# Substitutions in a minibinder against a Trm112p-like protein

The target was a Trm112p-like protein from Mesangiospermae.

Target sequence: MRLFTHNMLSSNIKGVSNGFPLRIEVEQVLEKQVDFNPDFVKNLFPKLEWKALVDGARTLGYAELPEEADSSMLESEEFLRKVHHALLELHLEEGALTCPETGRKFPVTKGIPNMLLHEDEV

Starting binder sequence: GEEEKILKLIFELAKELIKAYFGDPSSVSSPDEKEIKKKMMKSMRKKFKKLFSGMVSDKQIDEIFDKL

Modelled complex:
């Protein structure tokens, strides 16, 4: 699971008002190369939940993202490469995602979180 | 070119998100599950059009989701 995916995932459990961000529990992290496109990162940046990305990256072992960021930093290729690396190249391969409100745990196996809910749970 | 690489990446990101919510596409077995998936796919399609606005066209996003 990439952190892009983590930034988009929420717990849809019935009665949950705030199922984001999901808490990450790590058993195995992998890194996989992705071709760098600075414009992709620039255009996506204002649409990210920044704090969730920074906290998620630190949990996966990558602490180089600043706690606060703004659009002026998009002029730095170094900053864009750090965002690219955290967002797209870090993978949670084995672990779990946990709902921050309910504590419901969703396993991650072979890089795929199991977020399946029954009809009566949504 | 660069556009093709971006579209391939967007396809991979969409596929990862869909697998998270629905598991393997071949595992959907009931009419109710199919309807829930259809509604969420429509919502994800709209979200991806918004996320990647200015990078790729709405038609290109539709073509990606039509393959999934």
């Amino acid at each position: 699971m990439r952190l892009f995916t983590h930034n988009m995932l929420s717990s849809n459990i019935k009665g949950v008002s705030n199922g984001f961000p999901l808490r990450i529990e790590v058993e195995q992290v992998l890194e996989k190369q992705v071709d760098f496109n600075p414009d992709f990162v620039k255009n996506l940046f204002p649409k990210l939940e920044w704090k969730a990305l920074v906290d998620g990256a630190r949990t996966l072992g990558y602490a180089e993202l600043p706690e606060e960021a703004d659009s002026s930093m998009l002029e730095s290729e170094e900053f864009l490469r750090k965002v690219h690396h955290a967002l797209l190249e870090l993978h949670l391969e084995e672990g779990a995602l946990t709902c921050p409100e309910t504590g419901r745990k969703f396993p991650v196996t072979k890089g795929i979180p199991n977020m399946l809910l029954h009809e009566d749970e949504v | 070119g660069e556009e093709e690489k971006i579209l391939k990446l967007i396809f991979e990101l969409a596929k990862e998100l869909i697998k998270a919510y629905f598991g393997d596409p071949s595992s959907v077995s009931s009419p109710d599950e199919k309807e829930i998936k259809k509604k969420m796919m429509k919502s994800m399609r709209k979200k991806f059009k918004k996320l990647f606005s200015g990078m790729v066209s709405d038609k290109q996003i539709d073509e990606i989701f039509d393959k999934l």

All structures and binding outcomes reported here were predicted by computation, and none was measured.

## 1. Lysine 19 to tyrosine

The first mutant changed lysine 19 to tyrosine in the binder's first helix, where the lysine lay against target Ile112. In the prediction, it looked like neither a better nor a worse binder than the running best, the starting design, which was kept. Tyr19 also rested on Ile112, so the ring apparently offered no advantage over the lysine's hydrocarbon stem.

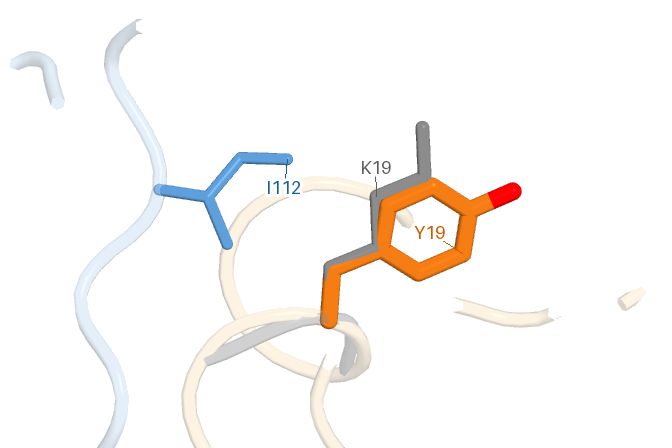
Lysine 19 to tyrosine beside target Ile112, with the old side chain in gray, the new one in orange and target residues in blue. Each close-up shows one of several predicted models, with close polar atoms joined by dashes; the text follows the consensus of the predictions, so the two can differ.

## 2. Glutamate 12 to lysine

Binder Glu12, in the first helix, formed a salt bridge with target Arg2. After its substitution by lysine, predicted binding was on par with that of the running best, which stayed in place. Lys12 put like charges close together, and binder Lys5 lost its salt bridge to target Asp35. Neither ion pair seemed essential, perhaps because water competes for such charges.

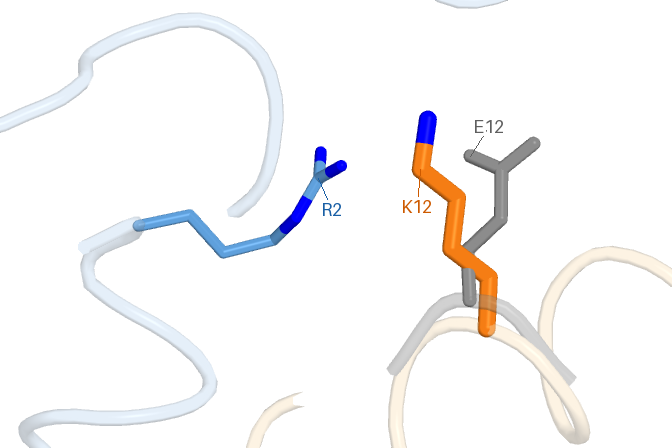
Glutamate 12 to lysine, shown with target Arg2.

## 3. Methionine 40 to lysine

In the binder's second helix, Met40 only grazed target Asn12. With lysine there, the binder was predicted to rank alongside the running best, and methionine was retained. Lys40 made equally marginal contact, suggesting a position too peripheral for the added charge to matter.

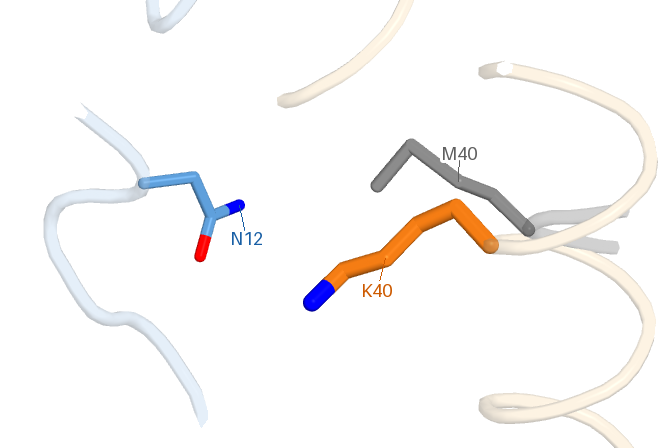
Methionine 40 to lysine, shown with target Asn12.

## 4. Glutamate 2 to aspartate

The substitution of glutamate 2 to aspartate shortened a residue at the start of the binder's first helix that just reached target Asn37. The mutant was expected to bind about as well as the running best and was not adopted. Asp2 kept both the charge and the faint contact, so little had changed.

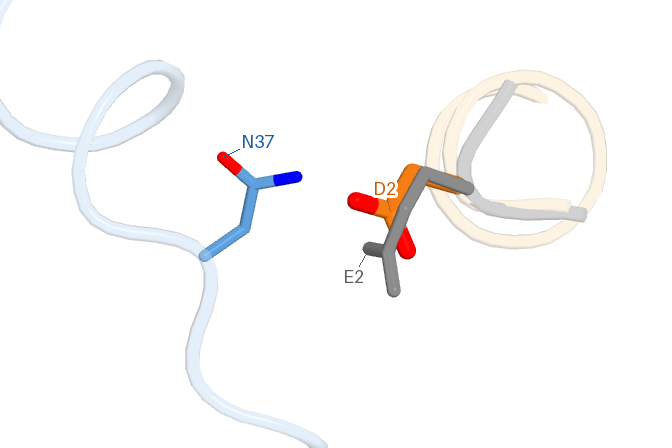
Glutamate 2 to aspartate, shown with target Asn37.

## 5. Phenylalanine 52 to tyrosine

Binder Phe52, in the second helix, sat against target Phe4 and Phe40. The tyrosine mutant looked like a worse binder than the running best in the prediction and was discarded. Tyr52 kept Phe40 but lost Phe4. Binder Phe48 also left Phe4, shifting to target Met8, while binder Leu51 moved against Phe4. The added hydroxyl probably fitted poorly in this nonpolar cluster and rearranged its packing.

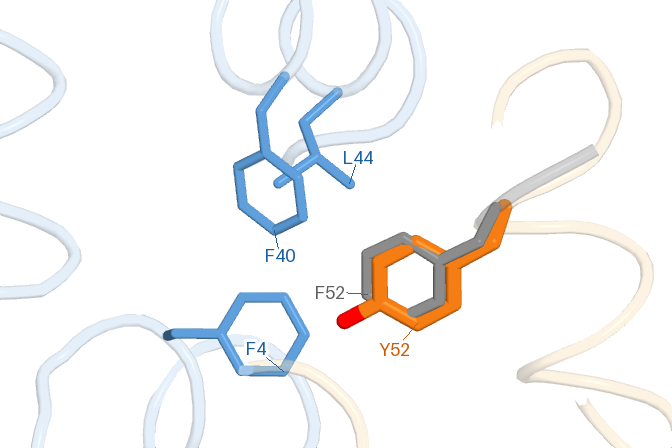
Phenylalanine 52 to tyrosine, shown with target Phe4, Phe40 and Leu44.

## 6. Phenylalanine 52 to methionine

The same binder residue, lying against target Phe4 and Phe40, was next changed to methionine. Computed binding was worse than that of the running best, so phenylalanine stayed. Met52 still reached both rings, and the contacts alone did not explain the decline. Together with the tyrosine mutant, this suggested that the site preferred a rigid, wholly nonpolar ring.

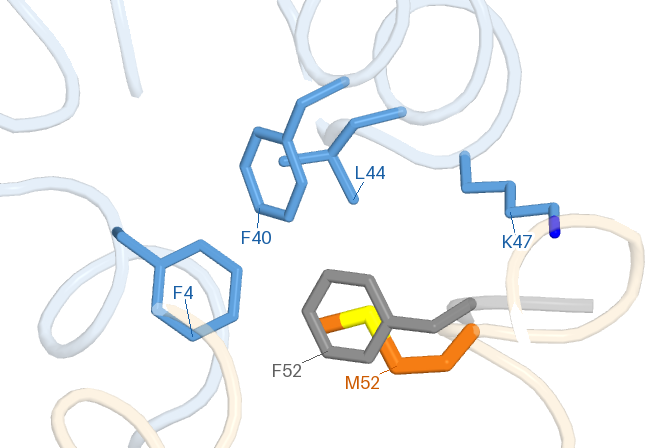
Phenylalanine 52 to methionine, shown with target Phe4, Phe40, Leu44 and Lys47.

## 7. Phenylalanine 22 to asparagine

Binder Phe22, in the first helix, brushed target Leu116. With asparagine in its place, the binder was predicted to rank level with the running best, which was unchanged. Asn22 had no persistent target contact, and binder Tyr21 lost its hydrogen bond to the backbone of target Ser10. The ring had presumably contributed little to the interface.

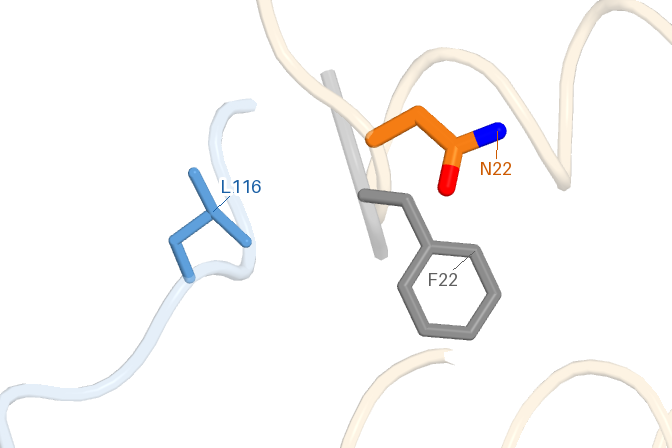
Phenylalanine 22 to asparagine, shown with target Leu116.

## 8. Aspartate 32 to lysine

The substitution of aspartate 32 to lysine reversed a charge in the binder's second helix, where the aspartate lay near the similarly charged target Glu119. The mutant was expected to bind more strongly than the running best and replaced it. Lys32 lay against Glu119, although no salt bridge appeared. Exchanging a repulsive charge for a longer, complementary side chain was the likely benefit.

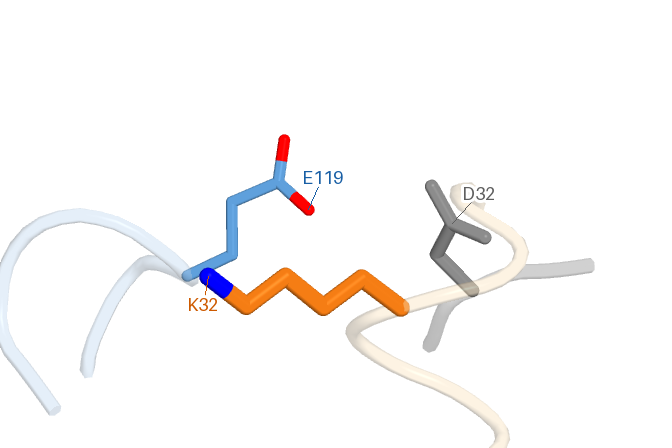
Aspartate 32 to lysine, shown with target Glu119.

## 9. Glutamate 16 to tyrosine

Binder Glu16, in the first helix, touched target Met1, Arg2 and Thr5. It formed a salt bridge with Arg2 and hydrogen bonds to Thr5 and the Arg2 backbone. Its tyrosine mutant looked, by prediction, no better or worse than the running best and was set aside. Tyr16 gave up the whole network and leaned on target Ile112. The new nonpolar contact may have compensated, or the polar bonds may have barely repaid the cost of shedding water.

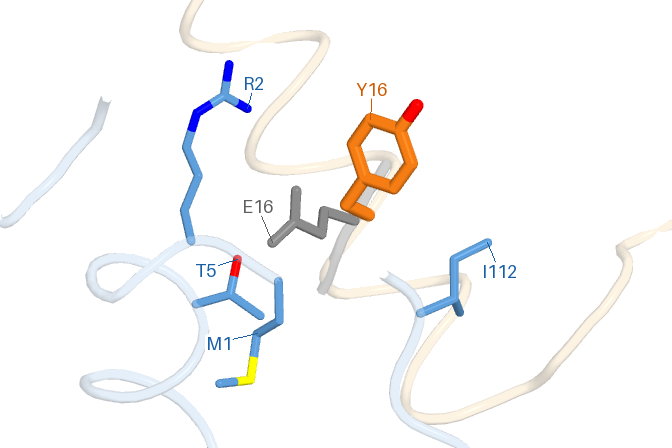
Glutamate 16 to tyrosine, shown with target Met1, Arg2, Thr5 and Ile112.

## 10. Lysine 50 to arginine

Binder Lys50, in the second helix, hydrogen-bonded through its backbone to target Lys47. After its substitution by arginine, modelled binding matched that of the running best, and lysine was kept. The bond persisted, as was reasonable for an interaction that did not use the side chain.

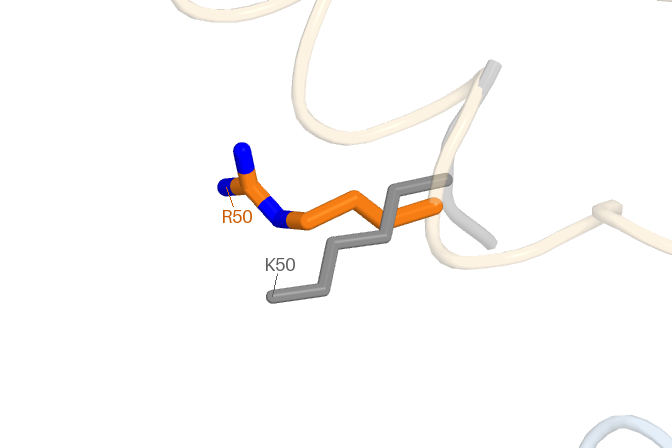
Lysine 50 to arginine, with no target residue near enough to be drawn.

## 11. Alanine 20 to phenylalanine

Binder Ala20, in the first helix, nestled against target Leu9 and Pro113 and shared a backbone hydrogen bond with target Met115. With phenylalanine there, the binder was predicted to rank far below the running best, and the mutant was dropped. Phe20 kept Pro113 and the hydrogen bond but left Leu9, reaching target Met1, Thr5 and Ile112. Binder Glu16 lost its packing against Met1 and Thr5, and binder Ile6 lost target Phe40. The ring was probably too large to let the helix seat properly.

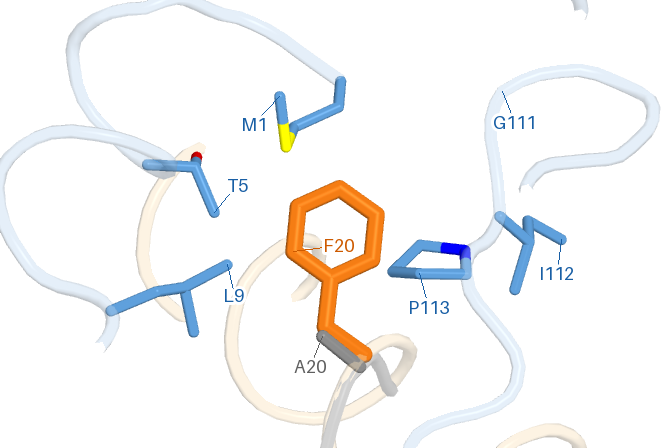
Alanine 20 to phenylalanine, shown with target Met1, Thr5, Leu9, Gly111, Ile112 and Pro113.

## 12. Leucine 13 to isoleucine

The substitution of leucine 13 to isoleucine reshaped a residue in the binder's first helix that contacted target Arg2, Phe4 and Leu88. The mutant was expected to bind more weakly than the running best and was not retained. Ile13 kept only Phe4, while binder Phe48 shifted from Phe4 to target Met8. Branching nearer the backbone apparently spoiled the fit, despite the unchanged size.

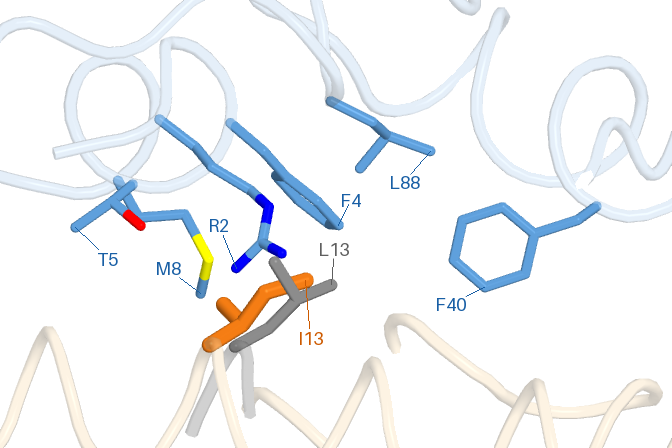
Leucine 13 to isoleucine, shown with target Arg2, Phe4, Thr5, Met8, Phe40 and Leu88.

## 13. Leucine 51 to valine

Binder Leu51, in the second helix, lay against target Met8, Leu44 and Lys47 and hydrogen-bonded to Lys47 through its backbone. The valine mutant looked comparable to the running best in predicted binding, so leucine remained. Val51 only skimmed these residues and lost the hydrogen bond. Binder Phe48 gained contact with Met8, which may have offset the loss.

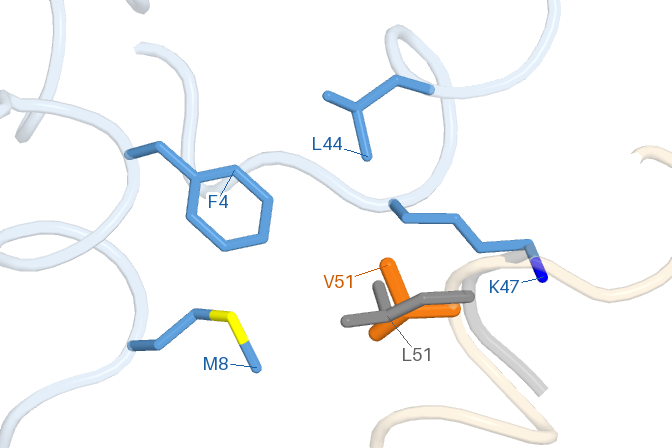
Leucine 51 to valine, shown with target Phe4, Met8, Leu44 and Lys47.

## 14. Glutamate 33 to leucine

Binder Glu33, next to Lys32 in the second helix, made slight contact with target Glu119. After its substitution by leucine, predicted binding was better than that of the running best, and the mutant took its place. Leu33 settled against Glu119, and Lys32 gained a hydrogen bond to that residue's backbone. Replacing another acid with a side chain able to pack there plausibly let the helix approach more closely.

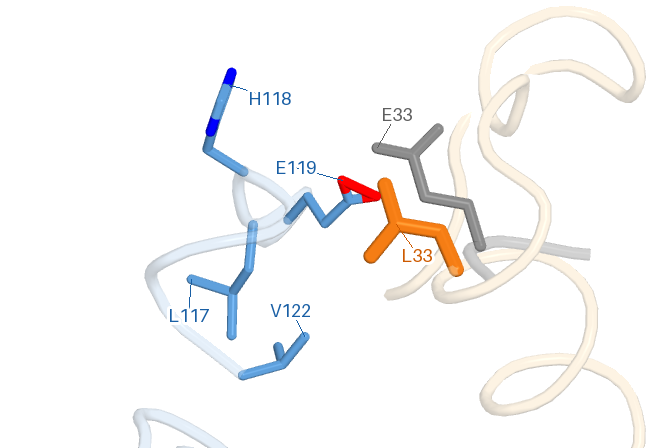
Glutamate 33 to leucine, shown with target Leu117, His118, Glu119 and Val122.

## 15. Alanine 20 to valine

Binder Ala20 still touched target Leu9 and Pro113 and bonded to the backbone of target Met115. With valine at this position, the binder was predicted to fall far below the running best, so alanine stayed. Val20 preserved these interactions and added packing against Met115, but binder Ile6 again lost target Phe40. As with phenylalanine, extra bulk probably displaced the helix, and even a small branched side chain seemed too much.

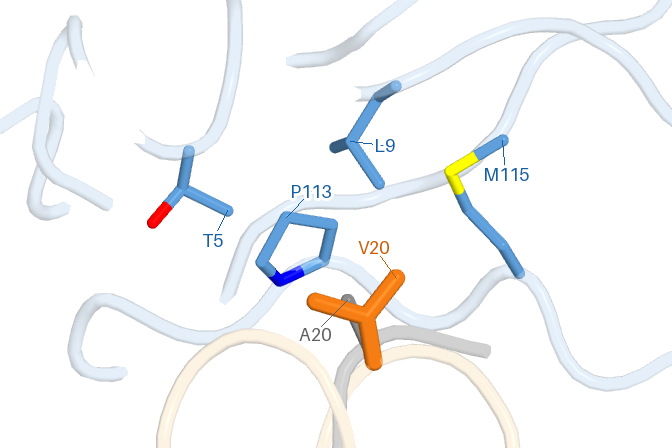
Alanine 20 to valine, shown with target Thr5, Leu9, Pro113 and Met115.

## 16. Isoleucine 10 to phenylalanine

The substitution of isoleucine 10 to phenylalanine enlarged a residue in the binder's first helix that lightly touched target Phe40. The mutant was expected to bind less well than the running best and was discarded. Phe10 found no lasting target contact. Binder Ile6, Leu9 and Ala20 lost their contacts with target Phe40, Val34 and Leu9, respectively. The ring may have disturbed the binder's own packing and shifted the helix.

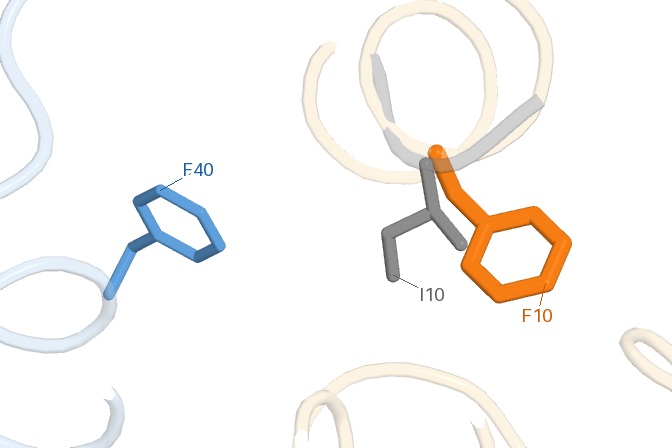
Isoleucine 10 to phenylalanine, shown with target Phe40.

## 17. Lysine 19 to threonine

Binder Lys19, resting on target Ile112 from the first helix, was changed to threonine. In the prediction, the mutant looked neither stronger nor weaker than the running best, which was kept. Thr19 only grazed target Ile112 and Pro113. Since tyrosine was also tolerated, this contact appeared to matter little.

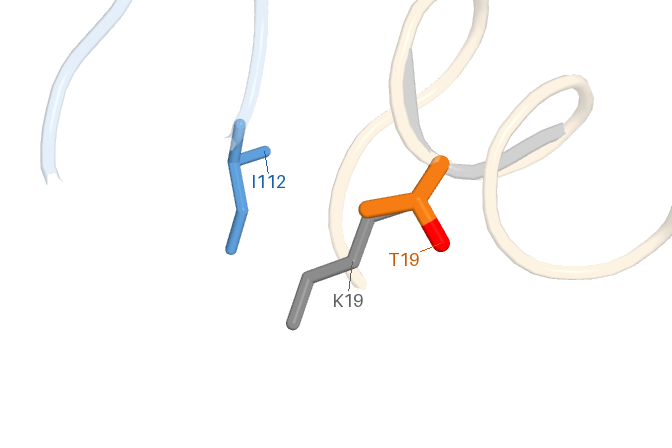
Lysine 19 to threonine, shown with target Ile112.

## Final design

The best design overall carried aspartate 32 to lysine and glutamate 33 to leucine. It was predicted to bind better than the starting design, and its interface was modelled with confidence.

Final binder sequence: GEEEKILKLIFELAKELIKAYFGDPSSVSSPKLKEIKKKMMKSMRKKFKKLFSGMVSDKQIDEIFDKL

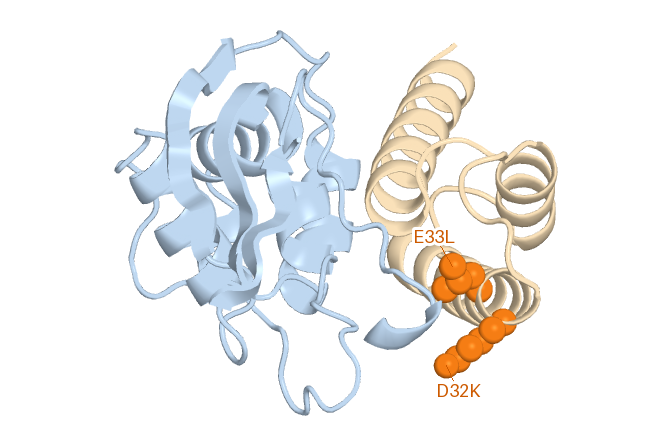
The final complex, with the target in pale blue, the binder in pale orange and side chains that differ from the start as orange spheres.

## What the target wants from a binder

The predictions favored closely fitted nonpolar side chains against the target's Phe4, Met8, Leu9 and Phe40. In the binder, phenylalanine at 52 outperformed tyrosine and methionine, and leucine at 13 outperformed isoleucine. Alanine at 20, beside target Leu9 and Pro113, was the most sensitive residue tested. Binder Ile6, Leu9, Leu17, Tyr21, Phe48 and Met55 also lined the interface, although none was varied.

The predicted gains came near target Glu119, where lysine at binder position 32 and leucine at 33 were preferred to acids. Binder positions 2, 12, 16, 19, 22, 40, 50 and 51 tolerated the substitutions tried, even when salt bridges were lost. The changes to avoid, by these predictions, were added bulk at 20 or 10, altered shape or polarity at 13 and 52, and negative charge facing Glu119.